# A nanobody against gluconokinase: review of the interface

## The starting design and how it sits

The target is a gluconokinase from Pseudomonadota, and the binder is a nanobody. Residues are numbered sequentially along each chain, without an antibody numbering scheme.

Target sequence: MAKALQLIVMGVSGCGKSTVAEALAKHFGYPYLEGDSYHSIANIDKMRRGQPLNDDDRQGWLETLNSLLKKQTGGVVLSCSALKPLYRTILCDGISNPVFVYLKGDFDTILTRLQTREGHFFQGQAMLQSQFDTLIEPTGNNVITVDIRLSISEIVTQVAKELSKR

Starting design: QVQLVETGGGLVQAGGSLRLSCATSGFDLEEYASGWYRQAPGKERELVASINIIGTTEYADSVKGRFTISRDNAKNTISLEMNSLKPDDTAVYYCNIASAKRYGESNWGQGTQVTVSS

Backbone model:
């Protein structure tokens, strides 16, 4: 792999974005950016009240993430749900080598993981359903889809192999 | 122990200026989004200015162009410069912080009163 890449690890809540993104960052020697860390206080306040963010709320957050990606002088791995094509377009504006790593799992698999690991959160099943309702699965040559049932090492191996073909 | 202490309020004539300061302790300020809120009598507390982890600011329409939020991580302070003050800006002003990762903590201080006379 000769080119530096901007990897965006995406998927619904509970699919393992942070774990996979950290492992990919380690594998490639890239910095890791946790996308949820960059929300405005207004967005955090809204989410604390149990209110979903709309597209206008996400615009500023996604623009912040885009500016962070543009500041990277080499490769980078970002975790971000990126559930709609509009969001992915904002993230990639002016980015030379964007690749989405889509962590695909069905509702029941992810719900089971959330219930096992986190216990009873107020936003468990209803929040997951909202994310699946919002998700428009990414397609195209810049998307690597991986099955979340694979181990972390299997996912990293598959992503690295797919990237070597490009 | 997380603490937020607001200072700098007072009585000011319309058109005047004030600078509020928020002293923070007990946490690493640079890991949090920060904001200034205000609450007038009989109204809900509202966010008037915010600054995210990387320094991007946002303002309520009512204060745009008149208020400036800033943050000094080395001094653990969050500041609000208020210019061209109007009677409608009269309220108790509060600072606060938030993080998506540390959901649920709210550490409201006593606030600082700003009174703008006509």
């Amino acid at each position: 792999m000769a080119k530096a890449l901007q990897l965006i690890v995406m998927g619904v809540s509970g699919c393992g974005k942070s774990t996979v993104a950290e492992a990919l960052a380690k594998h490639f020697g890239y910095p890791y950016l946790e996308g949820d860390s960059y929300h405005s206080i207004a967005n955090i306040d809204k989410m604390r009240r149990g209110q979903p963010l709309n597209d206008d709320d996400r615009q500023g957050w996604l623009e912040t993430l885009n500016s962070l990606l543009k500041k990277q002088t080499g490769g980078v791995v970002l975790s971000c749900s990126a559930l709609k094509p509009l969001y992915r377009t904002i993230l990639c504006d002016g980015i030379s080598n964007p690749v989405f790593v889509y962590l695909k799992g069905d509702f029941d698999t992810i719900l089971t993981r959330l219930q096992t690991r986190e216990g009873h959160f107020f936003q468990g099943q209803a929040m997951l359903q909202s994310q699946f309702d919002t998700l428009i699965e990414p397609t195209g040559n810049n998307v690597i889809t991986v099955d979340i049932r694979l181990s972390i090492s299997e996912i990293v191996t598959q992503v690295a192999k797919e990237l070597s073909k490009r | 122990q997380v603490q937020l202490v607001e200072t700098g309020g007072g009585l000011v004539q319309a058109g005047g200026s004030l600078r509020l300061s928020c002293a923070t302790s007990g946490f690493d300020l640079e890991e949090y989004a920060s904001g200034w809120y205000r609450q007038a009598p009989g109204k809900e507390r509202e966010l008037v200015a915010s600054i995210n982890i990387i320094g991007t600011t946002e303002y309520a329409d009512s204060v745009k162009g008149r208020f400036t939020i800033s943050r000094d991580n080395a001094k653990n302070t969050i500041s609000l410069e208020m210019n061209s003050l109007k009677p409608d800006d009269t309220a108790v002003y509060y600072c606060n912080i938030a993080s998506a990762k540390r959901y649920g903590e709210s550490n409201w201080g006593q606030g600082t009163q700003v009174t703008v006379s006509s």

All structures and binding outcomes described here come from computation, and none has been measured.

The nanobody sits on a mostly helical patch of the target, centred on I41. That side chain is surrounded by the binder's A33 in CDR1, S50 in CDR2, A98 in CDR3, and framework residues Y37 and L47. Binder Y37 also forms a hydrogen bond with target D45, while L47 extends to target A42 and A98 to target I44.

Toward the edges, CDR2 rests I53 against target S37 and Y38, and I54 against target Y38 and T64. In CDR3, K101 lies against target E34. Each trial mutates the best design so far and is judged against it.

## CDR3 along the target's I44 and R48

Trial 1 changes A to M at position 100, in CDR3, and is expected to enhance affinity. The alanine only grazes target D36 and I44, whereas methionine settles against both and reaches target M47. Its long, flexible, nonpolar side chain probably covers surface that a methyl group leaves exposed. Binder S50 loosens its contact with target I41, but the balance is favorable and M100 is carried forward.

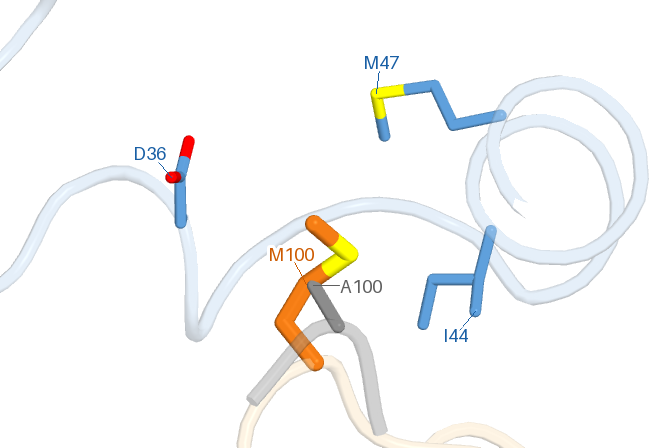
A to M at position 100 beside target D36, I44 and M47, with the old side chain in gray, the new one in orange and target residues in blue. Only one of the repeated predictions is pictured each time, with dashes for its possible hydrogen bonds; the text counts only contacts that most of the models share.

Trial 2, S to N at position 99, leaves predicted affinity about the same. The serine in this CDR3 position brushes target I44, and asparagine brushes both I44 and R48. Neither small polar side chain engages the target firmly, which may be why the swap matters little. S99 stays.

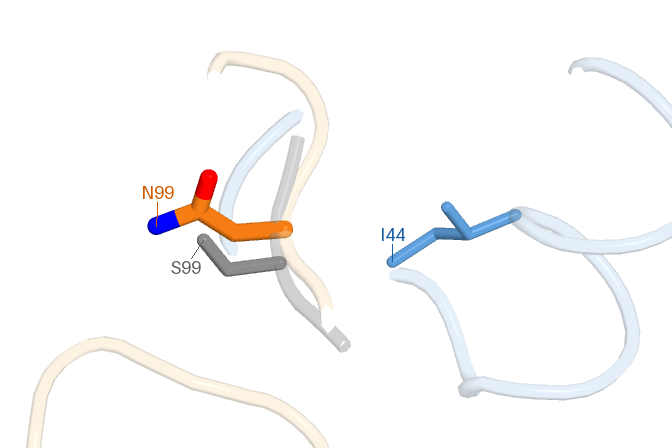
S to N at position 99, shown with target I44.

In trial 3, Y to G at position 103 is also expected to make little difference to affinity. The tyrosine has only a glancing contact with target R48, and glycine has no consistent contact, but the interface shifts around it. Binder N96 now meets target I41, and target R48 gains a hydrogen bond from the G104 backbone and a contact with S106. Meanwhile, binder Y37 loses its hold on target I41 and D45. These gains and losses appear to cancel, and Y103 is retained.

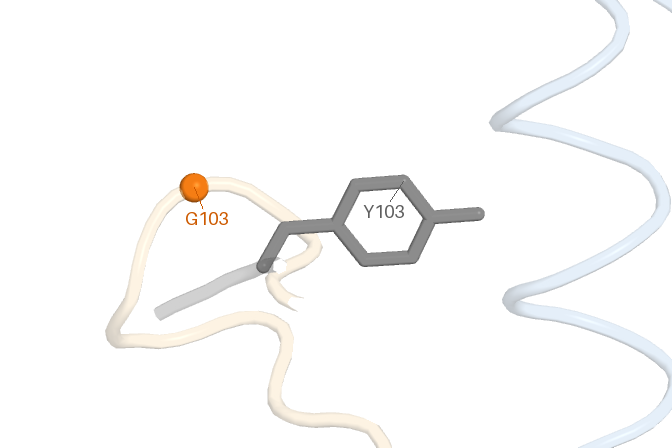
Y to G at position 103, with the old binder laid onto the new pose and no target residue near enough to draw.

## The residues around the target's I41

Trial 4 replaces N with W at position 96, at the base of CDR3, and is expected to reduce affinity. Tryptophan turns the asparagine's faint contact with target I41 into a full one, while binder Y37 loses its own contact there. Y37 also gave way in trial 3 without a net penalty, so that loss is an incomplete explanation. The bulky indole may simply fit poorly in this enclosed space. The mutation is dropped.

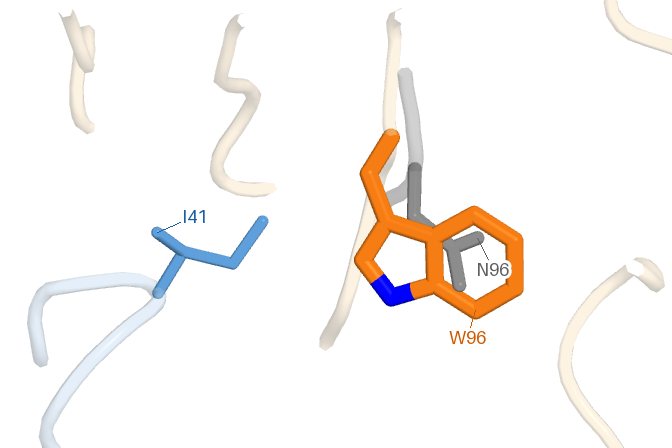
N to W at position 96, shown with target I41.

Trial 5 combines I to Y at position 97 with A to Y at position 98, and the pair is expected to reduce affinity sharply. Position 97 remains on the fringe of target I41 with either residue. Y98 keeps the alanine's contacts with target I41 and I44 and adds R48, so the contacts do not account for the decline. Two large rings could crowd the interface or distort CDR3, but their effects cannot be separated. Neither is kept.

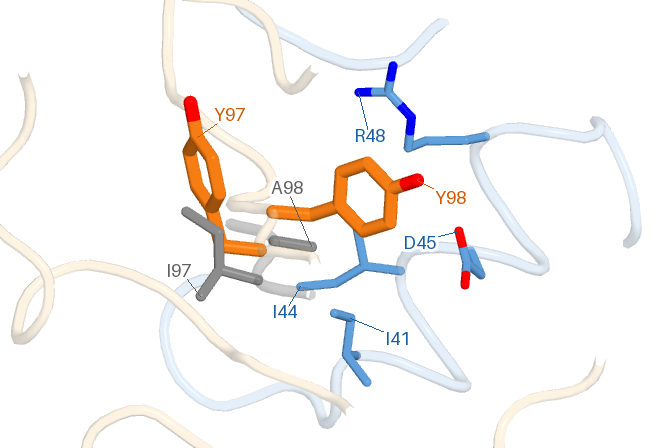
I to Y at position 97 and A to Y at position 98, with target I41, I44, D45 and R48.

With G to T at position 35, trial 6 is expected to reduce affinity greatly. The CDR1 glycine lies just within reach of target I41, and the threonine variant cannot be placed on the target with confidence, so its contacts are unknown. Glycine may leave room for I41 that a branched side chain would take up, or it may permit a backbone shape the binder needs. G35 stays.

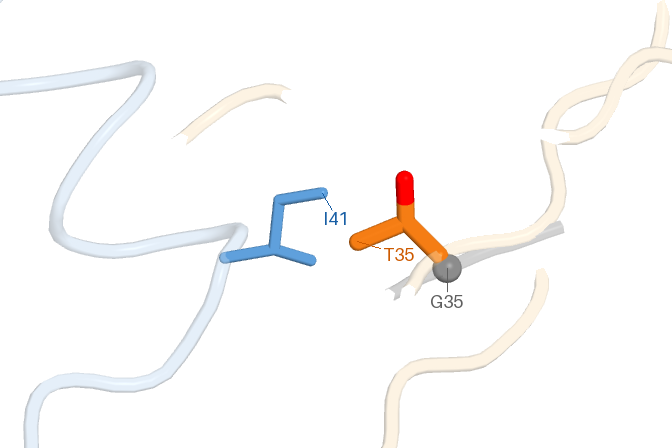
G to T at position 35 near target I41, with the variant laid onto the earlier design's pose.

## CDR1 and CDR2 along the target's S37 to I41

Trial 7 makes two CDR2 mutations, S to D at position 50 and I to F at position 54, with no clear change in predicted affinity. Aspartate lies against target S40 and I41, where serine only skims I41. Phenylalanine keeps the isoleucine's contacts with target Y38, T64 and L68 and spreads to S67 and K71. Binder N52 also gains a hydrogen bond to the backbone of target Y38. The cost of putting a charge beside nonpolar I41 might offset the wider coverage, though both mutations could equally be neutral. The pair is set aside.

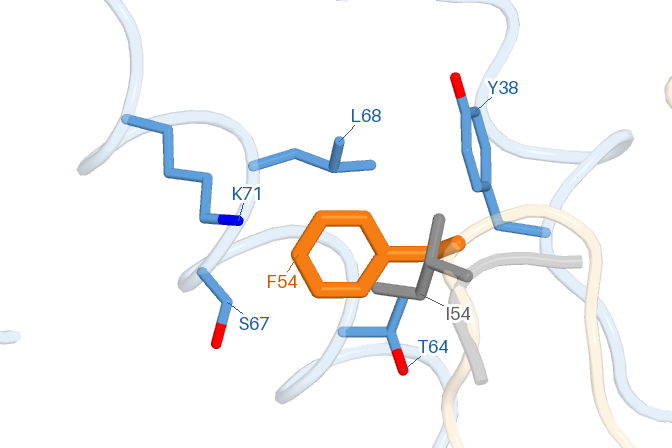
I to F at position 54, with target Y38, T64, S67, L68 and K71.

Trial 8 pairs S to L at position 34 with S to E at position 50 and is expected to reduce affinity by a large margin. Both serines, one in CDR1 and one in CDR2, have only marginal contact with target I41, and the variant has no reliable modelled pose. Leucine may be too bulky for its place, or glutamate may be too long to accommodate where aspartate fits. Either could be responsible, and neither is carried forward.

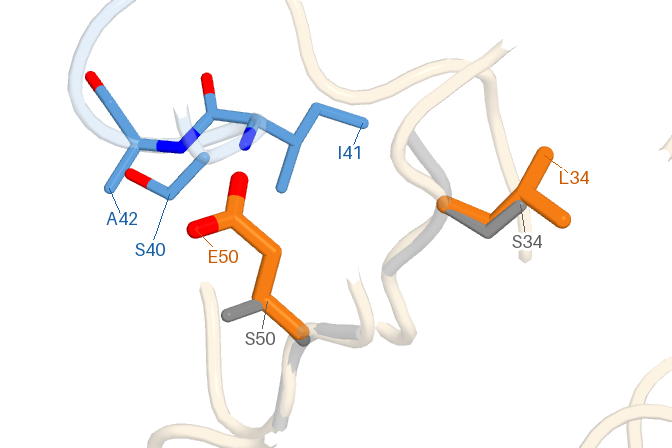
S to L at position 34 and S to E at position 50 near target S40, I41 and A42, with the variant laid onto the earlier design's pose.

Trial 9 changes S to A at position 34 and is expected to enhance affinity. Alanine is as peripheral to target I41 as serine, so direct contact does not explain the gain. Binder N52 acquires a hydrogen bond to the backbone of target Y38, although that bond brought no net benefit in trial 7. A small nonpolar residue may sit better within the nanobody and help position the neighboring loops. A34 joins M100 in the best design so far.

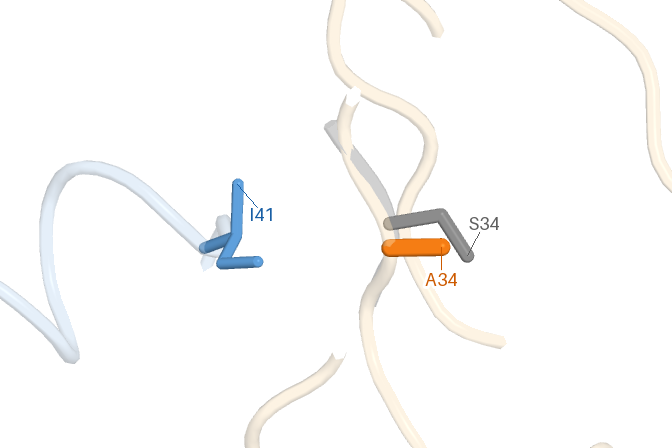
S to A at position 34, shown with target I41.

In trial 10, I to A at position 53 is expected to reduce affinity. The CDR2 isoleucine rests on target S37 and Y38, while alanine loses Y38 and scarcely reaches S37. A new contact between binder A33 and target S40 is evidently not enough to compensate. The likely lesson is that position 53 needs enough length to cover part of the tyrosine. I53 is retained.

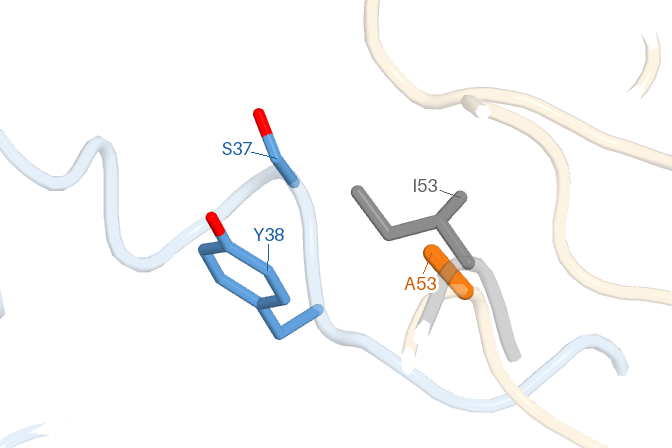
I to A at position 53, with target S37 and Y38.

## CDR3 between the target's E34 and R48

Trial 11, K to R at position 101, leaves expected affinity essentially unchanged. In the best design so far, the lysine makes only light contact with target E34, a strand residue at the edge of the site. Arginine lies against it and forms a salt bridge. Exposed charge pairs often yield little because both partners must give up contact with water, and that may apply here. The arginine is not adopted.

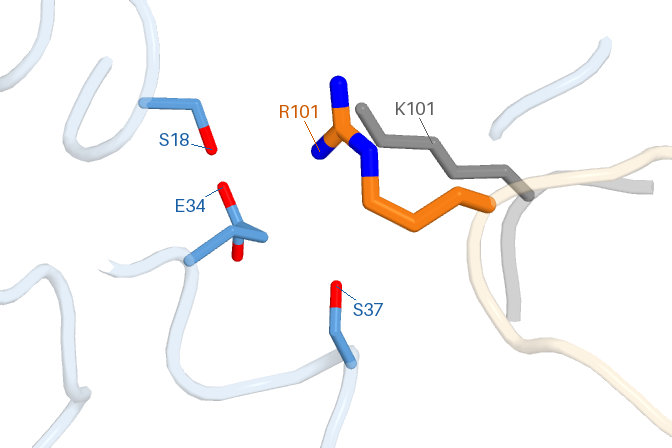
K to R at position 101, with target S18, E34 and S37.

Trial 12 changes M to Q at position 100 and is expected to reduce affinity. Glutamine keeps the contact with target D36 but loses the methionine's contacts with I44 and M47. The side chains are similar in length, so the polar amide is probably a poor match for these nonpolar partners. Together with the alanine comparison, this suggests that the position needs both reach and hydrophobic character. M100 stays.

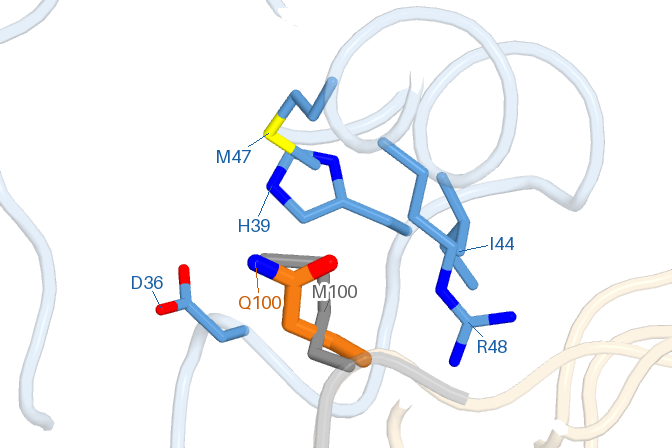
M to Q at position 100, with target D36, H39, I44, M47 and R48.

For trial 13, A to T at position 98 together with K to V at position 101 is expected to reduce affinity steeply. Threonine preserves the contacts with target I41 and I44 and adds a hydrogen bond to R48. Valine lies against target E34, D36 and S37, where lysine only grazes E34. Binder N52 loses its hydrogen bond to the target Y38 backbone, but the contacts offer little else to explain so large a drop. Both new residues branch close to the backbone and might strain CDR3. Neither is tested alone, and both are dropped.

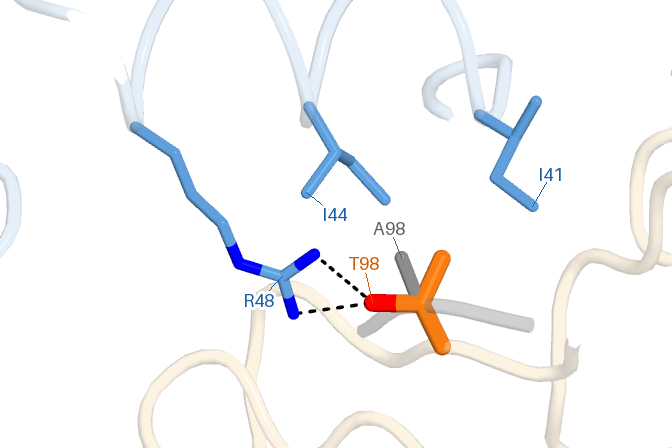
A to T at position 98, with target I41, I44 and R48.

## The CDR2 and CDR3 flanks of the site

Trial 14 combines S to H at position 50 with Y to F at position 103, and it is expected to reduce affinity severely. Beforehand, the serine lightly touches target S40 and I41, and the tyrosine lightly touches target R48. Afterward, no pose can be assigned with confidence. Since removing the whole side chain at 103 is tolerated in trial 3, crowding by histidine is the likelier cause, though a cost from phenylalanine cannot be excluded. The pair is discarded.

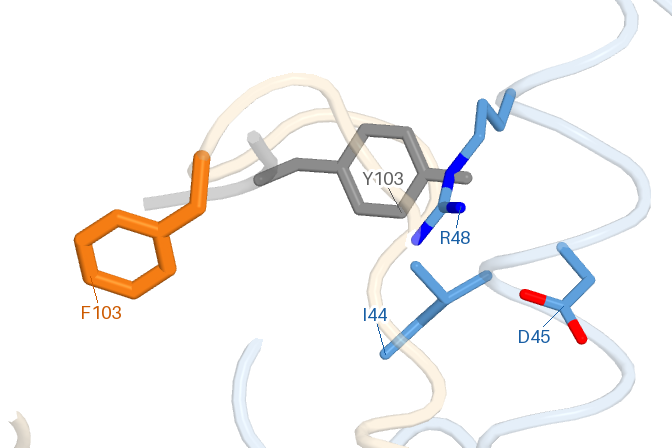
Y to F at position 103 near target I44, D45 and R48, with the variant laid onto the earlier design's pose.

Trial 15 returns to Y to G at position 103, now with A34 present, and predicted affinity holds about level. The faint contact with target R48 disappears. As before, binder N96 moves against target I41, while Y37 loses its contact with I41 and its hydrogen bond to target D45. The interface seems able to rearrange around the missing ring without profiting from it. Y103 remains.

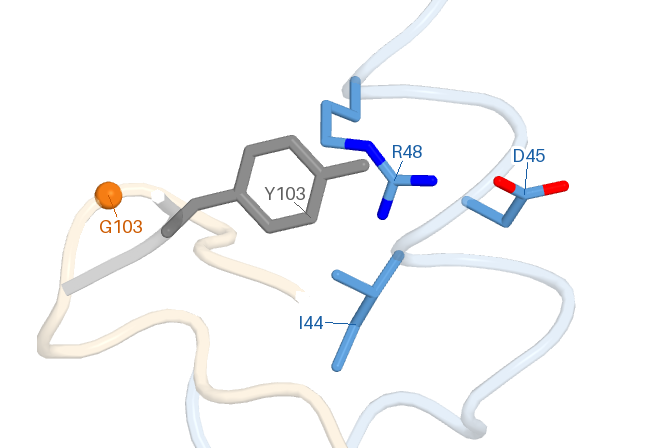
Y to G at position 103, with target I44, D45 and R48.

Trial 16 makes I to R at position 53 and K to W at position 101, which together are expected to enhance affinity. Arginine gives up target S37 but keeps Y38, plausibly because its long side chain supplies the reach that alanine lacks. Tryptophan covers target E34, D36 and S37, well beyond the lysine's slight contact with E34. Elsewhere, binder A33 gains target S40, M100 trades target I44 for H39, and N52 loses its bond to the target Y38 backbone.

The broad indole may suit this edge of the site. However, valine touches the same residues in the unfavorable pair of trial 13, so those contacts alone guarantee nothing. The gain belongs to R53 and W101 jointly, and both are carried forward.

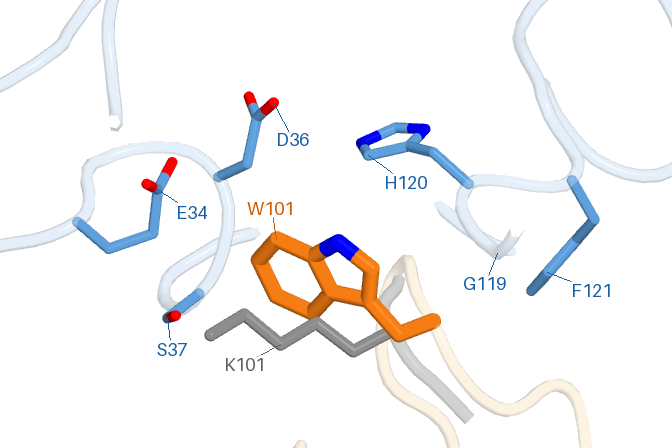
K to W at position 101, with target E34, D36, S37, G119, H120 and F121.

Trial 17 tries S to N at position 99 on this updated design, and no appreciable change in affinity is expected. Both residues only skim target I44. As in trial 2, the position appears to contribute little with either side chain, and S99 stays.

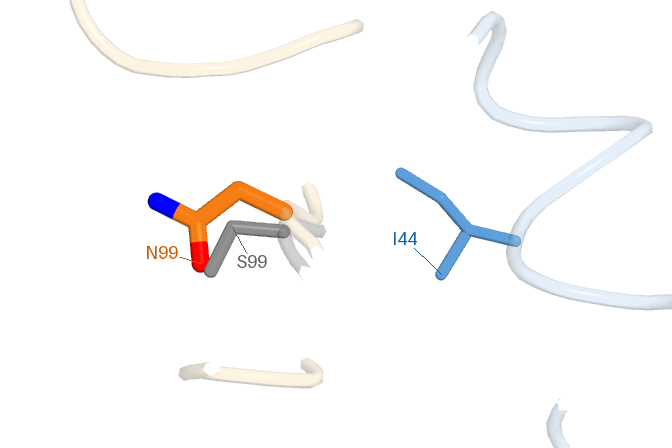
S to N at position 99, alongside target I44.

## The resulting design

The best design overall comes from trial 16. It carries S to A at position 34, I to R at position 53, A to M at position 100 and K to W at position 101.

Final design: QVQLVETGGGLVQAGGSLRLSCATSGFDLEEYAAGWYRQAPGKERELVASINRIGTTEYADSVKGRFTISRDNAKNTISLEMNSLKPDDTAVYYCNIASMWRYGESNWGQGTQVTVSS

Its predicted affinity is far higher than that of the starting design, and its interface is modelled with confidence. In this model, binder N52 forms a hydrogen bond with target T64, and E105 forms a salt bridge with target R48. Binder Y103 lies against target I44, D45 and R48 and hydrogen-bonds to D45, a closer engagement than it shows in the earlier designs where it was mutated.

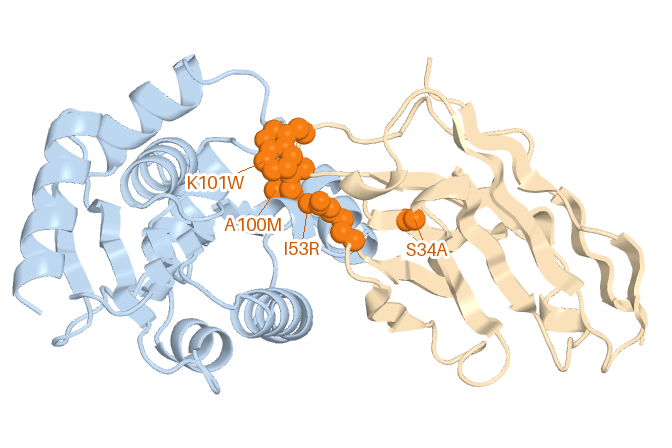
The whole final complex, with the target in pale blue, the binder in pale orange and side chains that differ from the start as orange spheres.

## What this target wants from a binder

The predictions favor a close fit around target I41, made by binder A33, Y37, L47 and A98, with Y37 also bonding to target D45. Nearby residues are best kept small: alanine at 34, glycine at 35 and asparagine at 96. Threonine at 35 and tryptophan at 96 each lower predicted affinity on their own. Leucine at 34, glutamate or histidine at 50, tyrosine at 97, tyrosine or threonine at 98 and valine at 101 deserve caution, although they appear only in pairs.

Away from that center, the models favor larger side chains in specific places. Binder position 100 wants a long hydrophobic residue that reaches target M47, and it does less well with a short or polar one. Position 53 needs the length to cover target Y38, while isoleucine at 54 is sufficient against target Y38, T64 and L68. Tryptophan at 101, over target E34, D36 and S37, is favored in combination with arginine at 53.

The predictions give no reason to pursue asparagine at 99, glycine at 103 or a salt bridge from position 101 to target E34. On this surface, they favor covering the flanks while leaving room around target I41.